# Tuning a nanobody against a tyrosine phosphatase domain protein

The starting design is a 117-residue nanobody that sits against a largely hydrophobic helix and a neighbouring loop of its target, a tyrosine-protein phosphatase domain-containing protein from Panpulmonata. All structures and binding effects described here are computed, and none has been measured.

Target sequence: MLLSPPGPMLGTVEDFWSLVWSENSRLIAMLCRIVERCQNQSYKYWPEVGECLDVDDVIIKTDVEDDRGTHIIRKIGLRHMKTGERRDVIHLQFLSWPDNSLPCLPTFLTFWKTFRKYKCPSSGLPIIHCRLAHVTY

Starting nanobody: EVQLVESGGGLVQTGGSLRLSCTASGSISDFDFIGWYRQVPGTQYELVAGILLGILIFYEDSVKGRFTISRDNAKNTLYLQMNSLKPEDTGMYYCAGLPRYSDDASWGQGTQVTVSS

Predicted starting complex, target first:
């Protein structure tokens, strides 16, 4: 299990996607909301649906976004520019993590069952990350 | 099917301490998530503290610094050390979690914690 305690910050998005690629990870669980009001924030490191993001030698495209209210399921396509290799990564974002609190069990367990459904033994380890710490590394 | 049995509840004065125990019938290390929930009757369950995948520890804000969750894999036991107890900590405390090989959450029967003024 690969854990990244802070989510990616501006200037670390390349490192995050390089990790996803090098570990052959096909599943990402994001346990926090993106930046909205300067609290419990993680930088949005994926492109809008239908748009592409170029990170090093990898093109990243969000193909599908399915908002379930308590969580969002995304299909993100990765393509390596030099080899042409393609991968699909499932991105699961849990939205019901209250500020400075923990979610109720039923809502979290629904999300976690979805996570387990997409877990694949033949791929690399899933990545789980929490809300963003400050940039001041 | 994994069963969870709580113990260690009781009546304690404000400022006191209690240690809750939760013993699993199977291996406690086989839980993707396991934690402590509490409820005052007629209210929703609140997650007090939890352990995700054996390494991510979560606390409800009002208990941070006062409560410590831990587990002992050799004894198949999950613990909640509760210090500096307050009347608002009063409630029924449940051990609950999601076993790795099950689609259903496991819940204990609960242990009552009552904090008097």
């Amino acid at each position: 299990m690969l854990l990244s305690p802070p989510g990616p910050m501006l200037g670390t998005v390349e490192d995050f996607w390089s990790l996803v690629w090098s570990e052959n990870s096909r599943l990402i669980a994001m346990l926090c909301r993106i930046v909205e009001r300067c609290q419990n924030q993680s930088y949005k490191y994926w492109p809008e649906v239908g748009e592409c993001l170029d990170v090093d030698d990898v093109i990243i495209k969000t193909d599908v976004e399915d908002d379930r209210g308590t969580h969002i399921i995304r299909k993100i396509g990765l393509r390596h520019m030099k080899t042409g290799e393609r991968r699909d990564v499932i991105h699961l974002q849990f939205l019901s993590w209250p500020d400075n609190s923990l979610p109720c069990l039923p809502t979290f367990l629904t999300f976690w069952k979805t996570f387990r459904k997409y877990k694949c033994p033949s791929s690399g380890l899933p990545i789980i990350h929490c809300r963003l710490a400050h940039v001041t590394y | 099917e994994v069963q969870l049995v709580e113990s260690g509840g009781g009546l304690v004065q404000t400022g006191g301490s209690l240690r809750l125990s939760c013993t699993a019938s199977g291996s406690i290390s086989d839980f993707d998530f396991i934690g402590w929930y509490r409820q005052v009757p007629g209210t929703q369950y609140e997650l007090v503290a939890g352990i995700l995948l054996g390494i991510l520890i979560f606390y409800e804000d009002s208990v941070k610094g006062r409560f410590t969750i831990s587990r002992d894999n050799a004894k198949n036991t999950l613990y909640l050390q509760m210090n500096s107890l307050k009347p608002e900590d009063t409630g029924m405390y449940y051990c609950a979690g999601l076993p790795r090989y099950s689609d259903d959450a496991s819940w204990g029967q609960g242990t009552q914690v009552t904090v008097s003024s």

Residues are numbered sequentially along each chain, not by an antibody scheme. The binder's three variable loops, CDR1, CDR2 and CDR3, gather around Leu105, Phe108, Leu109 and Trp112 of the target helix. The CDR3 backbone hydrogen bonds to the target's Lys113 and Arg116, while CDR2 and the framework cover the target loop around Leu102.

Each step mutates the parent sequence, meaning the best binder so far. Mutations are carried forward only when they improve the prediction.

## 1. Asp32Arg

In CDR1, Asp32 forms a salt bridge with target Arg116 and both touches and hydrogen bonds to target Trp112. What happens when Asp32Arg reverses its charge?

Predicted affinity is lower, and the binder can no longer be placed reliably. A positive side chain beside target Arg116 probably turns attraction into repulsion.

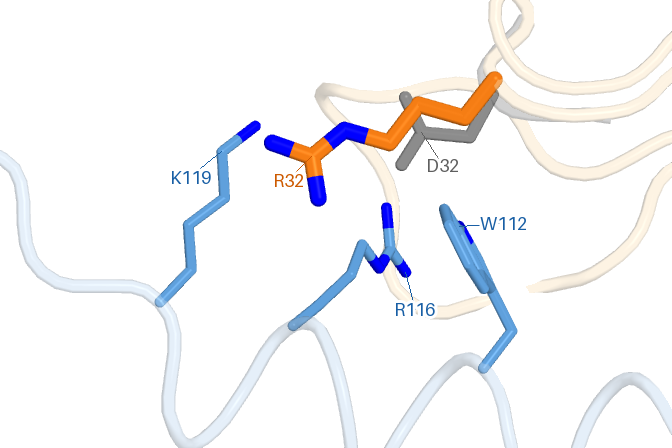
Asp32Arg near target Trp112, Arg116 and Lys119, with the old side chain gray, the new one orange and target residues blue. Each close-up shows one of several predicted models, with close polar atoms joined by dashes; the discussion ignores those that don't recur across predictions.

## 2. Ile55Val

Ile55 in CDR2 rests against target Leu3. Does trimming it by a carbon, through Ile55Val, matter?

Predicted binding is essentially unchanged, so isoleucine stays. Valine makes no lasting contact, which suggests that the touch on target Leu3 contributes little.

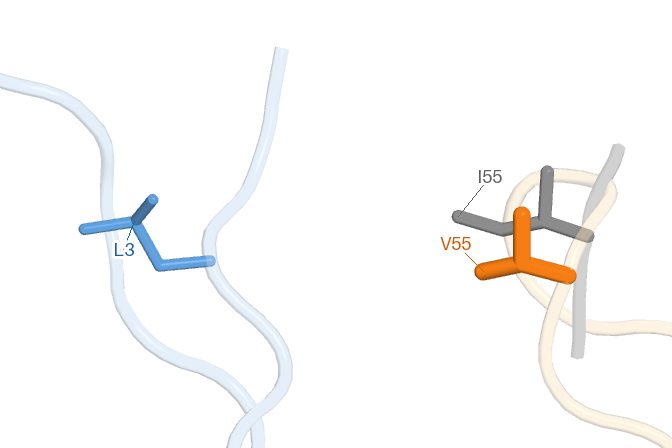
Ile55Val beside target Leu3.

## 3. Asp32Ser

Asp32Ser puts a small, neutral, polar residue where the binder meets target Trp112 and Arg116. Can a hydroxyl stand in for the carboxylate?

The mutation is predicted to diminish binding, and the complex becomes uncertain. Serine can hydrogen bond, but it may lack the reach and charge that suit this spot.

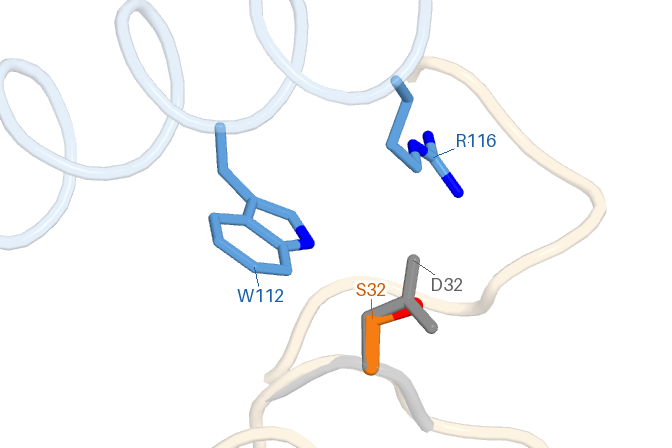
Asp32Ser with target Trp112 and Arg116.

## 4. Leu52Phe

Leu52 in CDR2 lies against the rings of target Phe108 and Trp112. What does Leu52Phe do by adding a ring of its own?

Predicted affinity holds level, and leucine is retained. Phenylalanine touches the same partners, but elsewhere binder Phe33, Asp61 and Trp107 lose contact with target Phe108, Asn100 and Leu105, respectively. The site seems to accommodate the extra bulk without profiting from it.

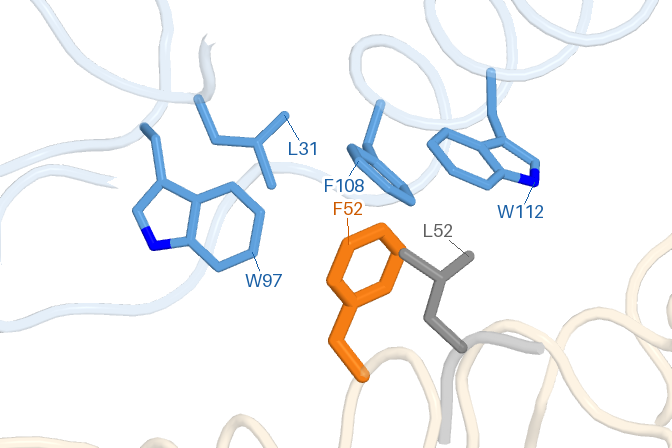
Leu52Phe among target Leu31, Trp97, Phe108 and Trp112.

## 5. Leu52Val

Leu52Val instead shortens the side chain facing target Phe108 and Trp112. How does a smaller hydrophobic residue fare?

Predicted affinity drops, with no dependable arrangement of the two chains. Valine branches close to the backbone and probably cannot reach the rings as leucine and phenylalanine do.

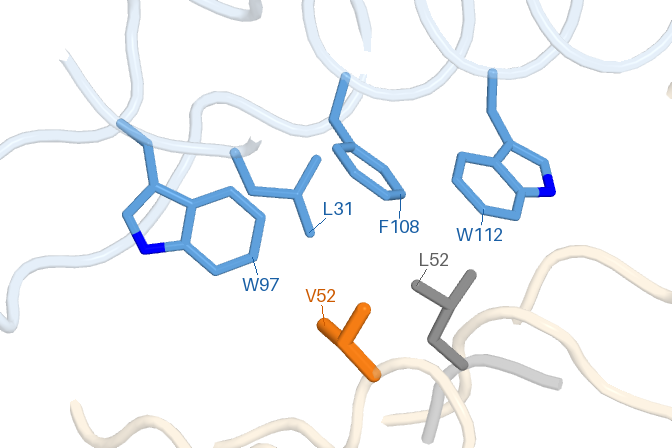
Leu52Val among target Leu31, Trp97, Phe108 and Trp112.

## 6. Ser102Ala

The binder's Ser102, in CDR3, hydrogen bonds through its backbone to target Arg116. What follows when Ser102Ala removes its hydroxyl?

The prediction hardly moves, and serine stays. Alanine makes the same backbone bond, which likely explains why the hydroxyl is dispensable.

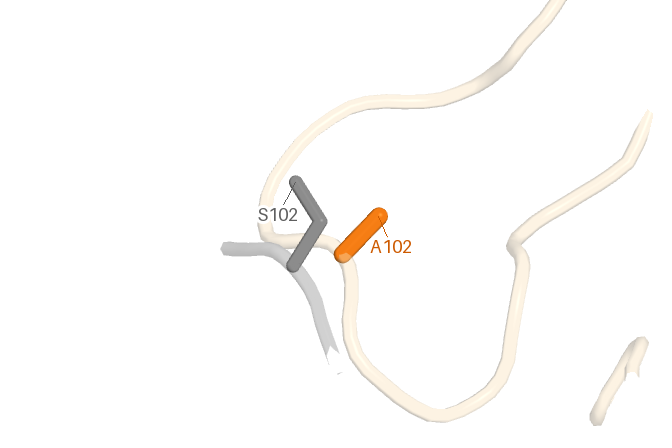
Ser102Ala, with no target residue near enough to be drawn.

## 7. Leu53Tyr and Leu56Phe

In CDR2, Leu53 touches target Met1 and Trp112, and Leu56 touches target Leu3. What comes of making both aromatic with Leu53Tyr and Leu56Phe?

Predicted affinity is about the same, so neither is kept. Tyr53 meets target Leu2, Trp112 and Ile128 and hydrogen bonds to Lys119, while Phe56 meets target Ser4, Ile128 and Cys130. Binder Ile55 gains target Leu2, but binder Arg100 loses its backbone bond to target Arg116. The gains and losses may simply cancel.

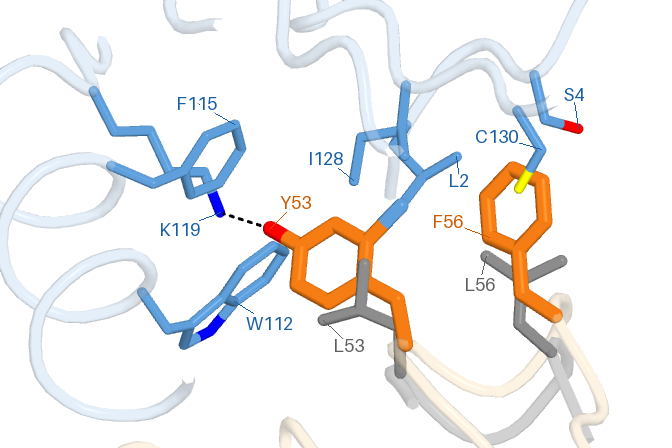
Leu53Tyr and Leu56Phe with target Leu2, Ser4, Trp112, Lys119, Ile128 and Cys130.

## 8. Leu98Gly and Ala105Glu

In CDR3, Leu98 lies across target Leu109, Trp112 and Arg116, while Ala105 only grazes target Leu109. How do Leu98Gly and Ala105Glu act together?

The pair is predicted to diminish binding and leaves the binder's position unresolved. Glycine removes a packing side chain and may loosen the loop, while glutamate brings charge near a hydrophobic residue. Either could be responsible.

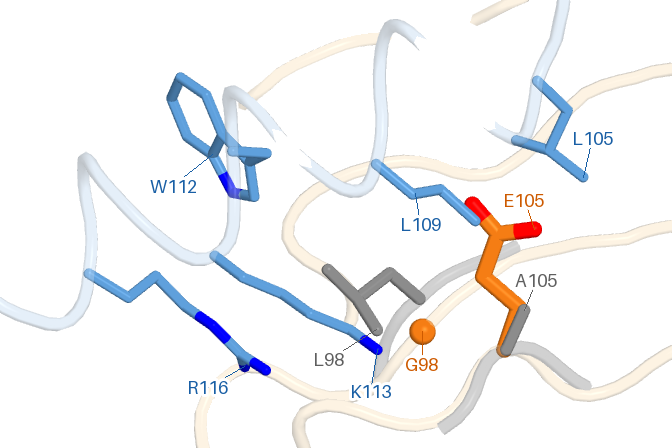
Leu98Gly and Ala105Glu with target Leu105, Leu109, Trp112, Lys113 and Arg116.

## 9. Asp32Glu and Asp103Thr

Asp32Glu lengthens the acid facing target Trp112 and Arg116. Asp103Thr neutralizes a CDR3 residue whose backbone bonds to target Lys113. What is their combined effect?

Predicted affinity is lower, and the modelled contacts are too uncertain to read. Glutamate may overshoot the position aspartate holds, or losing an acid near the target's positive residues may be costly. This step cannot separate the two.

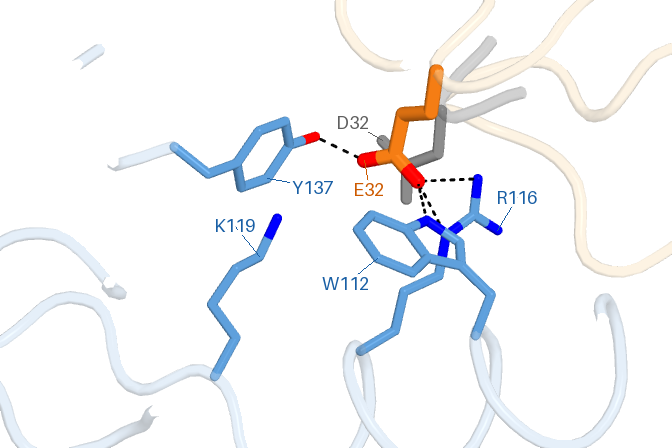
Asp32Glu near target Trp112, Arg116, Lys119 and Tyr137.

## 10. Phe58Ile and Asp103Arg

Phe58 in CDR2 presses against target Trp97 and Leu102. What if Phe58Ile removes its ring while Asp103Arg reverses the charge of the residue bonded to target Lys113?

Binding is predicted to weaken, and no trustworthy complex emerges. Isoleucine may cover the hydrophobic patch less well, and arginine may be repelled by target Lys113 and Arg116, but neither mutation is tested alone.

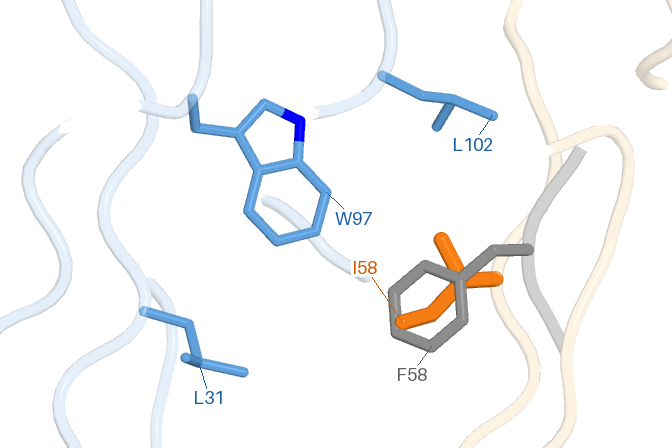
Phe58Ile with target Leu31, Trp97 and Leu102.

## 11. Ala96Trp

Ala96, at the base of CDR3, only brushes target Leu105. What does the much larger side chain of Ala96Trp do here?

It is predicted to boost binding and joins the parent sequence. Trp96 sits against target Leu105, probably filling space that alanine leaves empty. Elsewhere, binder Glu60 now touches target Leu102 and binder Asp103 leans on target Lys113, while binder Asp61 and Trp107 let go of target Asn100 and Leu105.

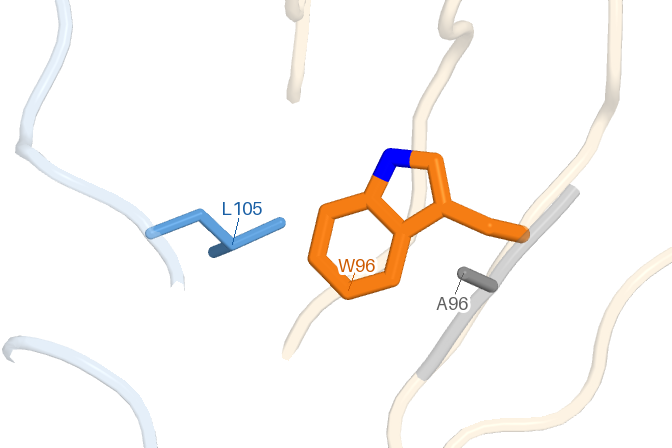
Ala96Trp beside target Leu105.

## 12. Phe33Tyr

Phe33 in CDR1 nestles against target Leu105 and Phe108. Phe33Tyr adds a hydroxyl to its ring. Does the interface notice?

Predicted affinity falls, and the docking becomes doubtful. In this parent sequence the hydroxyl may lack room or a polar partner among its hydrophobic neighbours.

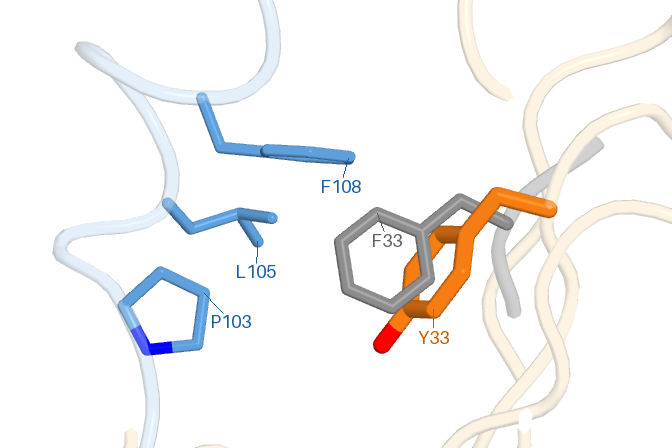
Phe33Tyr with target Pro103, Leu105 and Phe108.

## 13. Phe58Tyr

Phe58Tyr makes the same addition to the binder ring that meets target Trp97 and Leu102. How is a hydroxyl received there?

Predicted affinity is far lower, and the binder finds no convincing placement. Crowding or burial of the polar group is a plausible cause, though there are no reliable contacts to explain so large a loss.

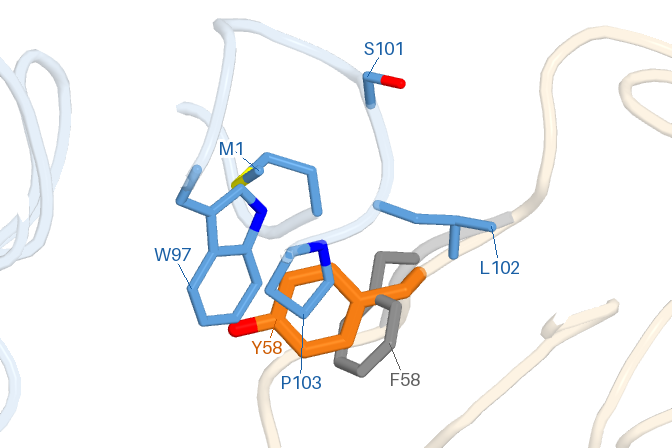
Phe58Tyr with target Trp97, Ser101, Leu102 and Pro103.

## 14. Leu56Ala

In the current parent sequence, Leu56 of CDR2 merely skims target Leu31 and Val135. What happens when Leu56Ala cuts it back?

The mutation is predicted to diminish binding. Alanine has no stable partner, and binder Phe33, Leu52 and Leu98 lose their hold on target Phe108, Trp112 and Leu109, respectively. Leucine may therefore help seat the binder despite touching little itself.

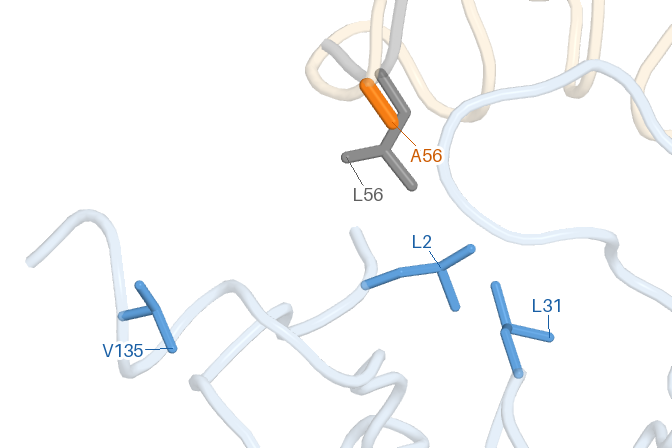
Leu56Ala with target Leu2, Leu31 and Val135.

## 15. Ala105Ile

The binder's Ala105, in CDR3, now has no consistent contact with the target. Does the larger, branched side chain of Ala105Ile change anything?

Predicted affinity is higher, and the mutation is carried forward alongside Trp96. Isoleucine reaches target Leu109, likely extending the hydrophobic cover over the helix.

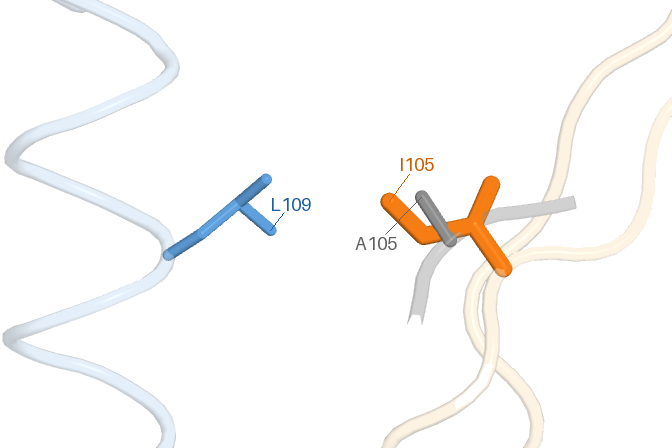
Ala105Ile beside target Leu109.

## 16. Leu52Glu

Binder Leu52 now lies among target Trp97, Phe108 and Trp112. How does this site respond to the acid introduced by Leu52Glu?

Predicted binding diminishes sharply, and the model cannot settle on a complex. Burying a charge among aromatic rings probably strips away its water with little compensation. Taken with steps 4 and 5, this points to a need for a hydrophobic residue of at least leucine's size.

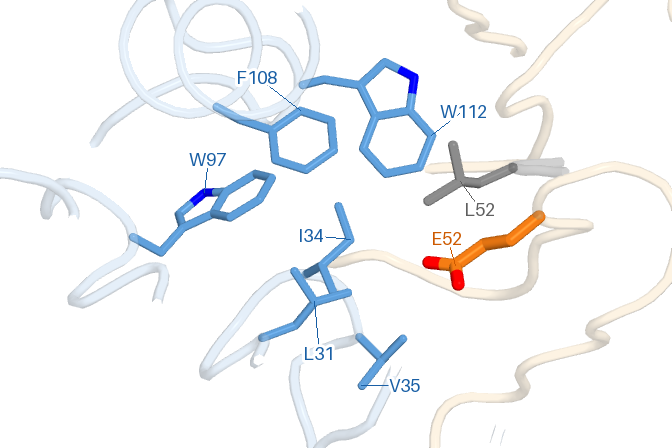
Leu52Glu among target Leu31, Trp97, Phe108 and Trp112.

## 17. Ile55Arg and Leu56Met

In CDR2, Ile55 touches target Leu3, while Leu56 is just within reach of target Leu31 and Cys130. Where do Ile55Arg and Leu56Met lead?

They leave predicted affinity about where it is, and neither is adopted. Arginine finds no regular partner, while methionine settles against target Leu31 and Cys130. Binder position 55 again looks permissive, although opposing effects could be hidden in the pair.

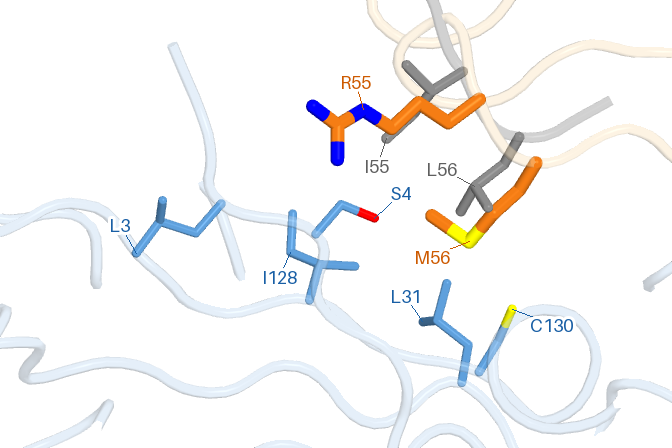
Ile55Arg and Leu56Met with target Leu3, Ser4, Leu31, Ile128 and Cys130.

## 18. Phe33Tyr and Leu98Ile

Binder Phe33 contacts target Leu105 and Phe108, and Leu98 in CDR3 now leans only on target Arg116. What happens when Phe33Tyr returns together with Leu98Ile?

The pair is predicted to boost binding, and both are kept. Tyr33 retains the old ring's partners, while Ile98 lies against target Leu109. Binder Leu47 gains target Leu105, binder Leu56 gains target Ile128, and the backbones of binder Asp61 and target Asn100 hydrogen bond. Binder Asp32 loses its salt bridge to target Arg116.

Since Phe33Tyr alone lowers predicted affinity in step 12, its effect may depend on Ile98 or the binder's recently added Ile105, or it may be a cost that is outweighed. Neither mutation can take sole credit.

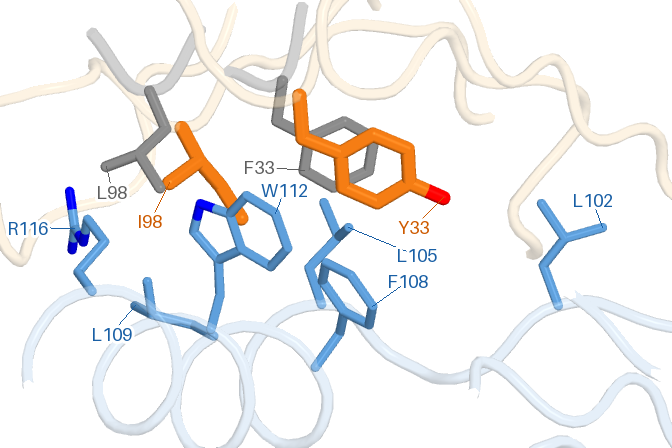
Phe33Tyr and Leu98Ile with target Leu102, Leu105, Phe108, Leu109, Trp112 and Arg116.

## The resulting design

The best design overall comes from step 18 and carries Phe33Tyr, Ala96Trp, Leu98Ile and Ala105Ile. Its predicted affinity is far higher than that of the starting design, though its interface is modelled with only moderate confidence.

Final nanobody: EVQLVESGGGLVQTGGSLRLSCTASGSISDFDYIGWYRQVPGTQYELVAGILLGILIFYEDSVKGRFTISRDNAKNTLYLQMNSLKPEDTGMYYCWGIPRYSDDISWGQGTQVTVSS

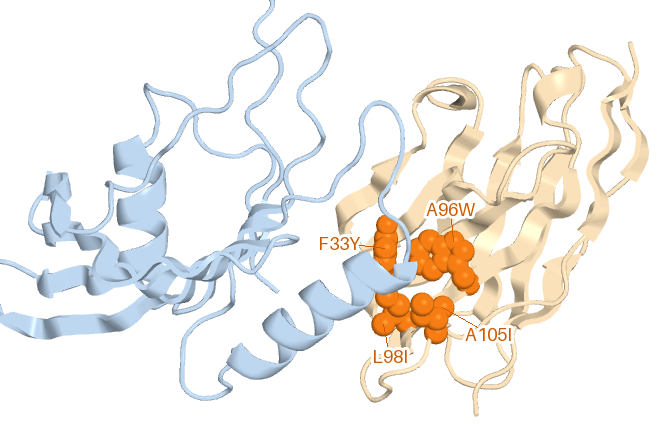
The whole final complex, with the target pale blue, the binder pale orange and the side chains that differ from the start as orange spheres.

## What this target wants from a binder

The predictions favor broad hydrophobic cover of the target helix. Tryptophan at binder position 96 meets target Leu105, and isoleucine at binder position 105 meets target Leu105, Pro106 and Leu109. Each improves the prediction as a single replacement for alanine. An aromatic ring at binder position 33 and a branched hydrophobic residue at 98 complete this cover, with Tyr33 and Ile98 supported only as a pair.

In CDR2, the predictions favor leucine or phenylalanine at 52 against target Phe108 and Trp112, phenylalanine at 58 against target Trp97 and Leu102, and a sizeable hydrophobic residue at 56. Position 55 appears tolerant.

Near the target's positive Lys113 and Arg116, the favored design keeps both Asp32 and Asp103. Binder Asp32 hydrogen bonds to target Trp112, and binder Asp103 ends up forming the salt bridge to target Arg116, which also bonds to the CDR3 backbone at Pro99, Arg100 and Ser102.

In the binder, the predictions argue most strongly against an acid at 52 or tyrosine at 58. They also disfavor shrinking 52 or 56, replacing Asp32 with arginine or serine, and combining glycine at 98 with glutamate at 105.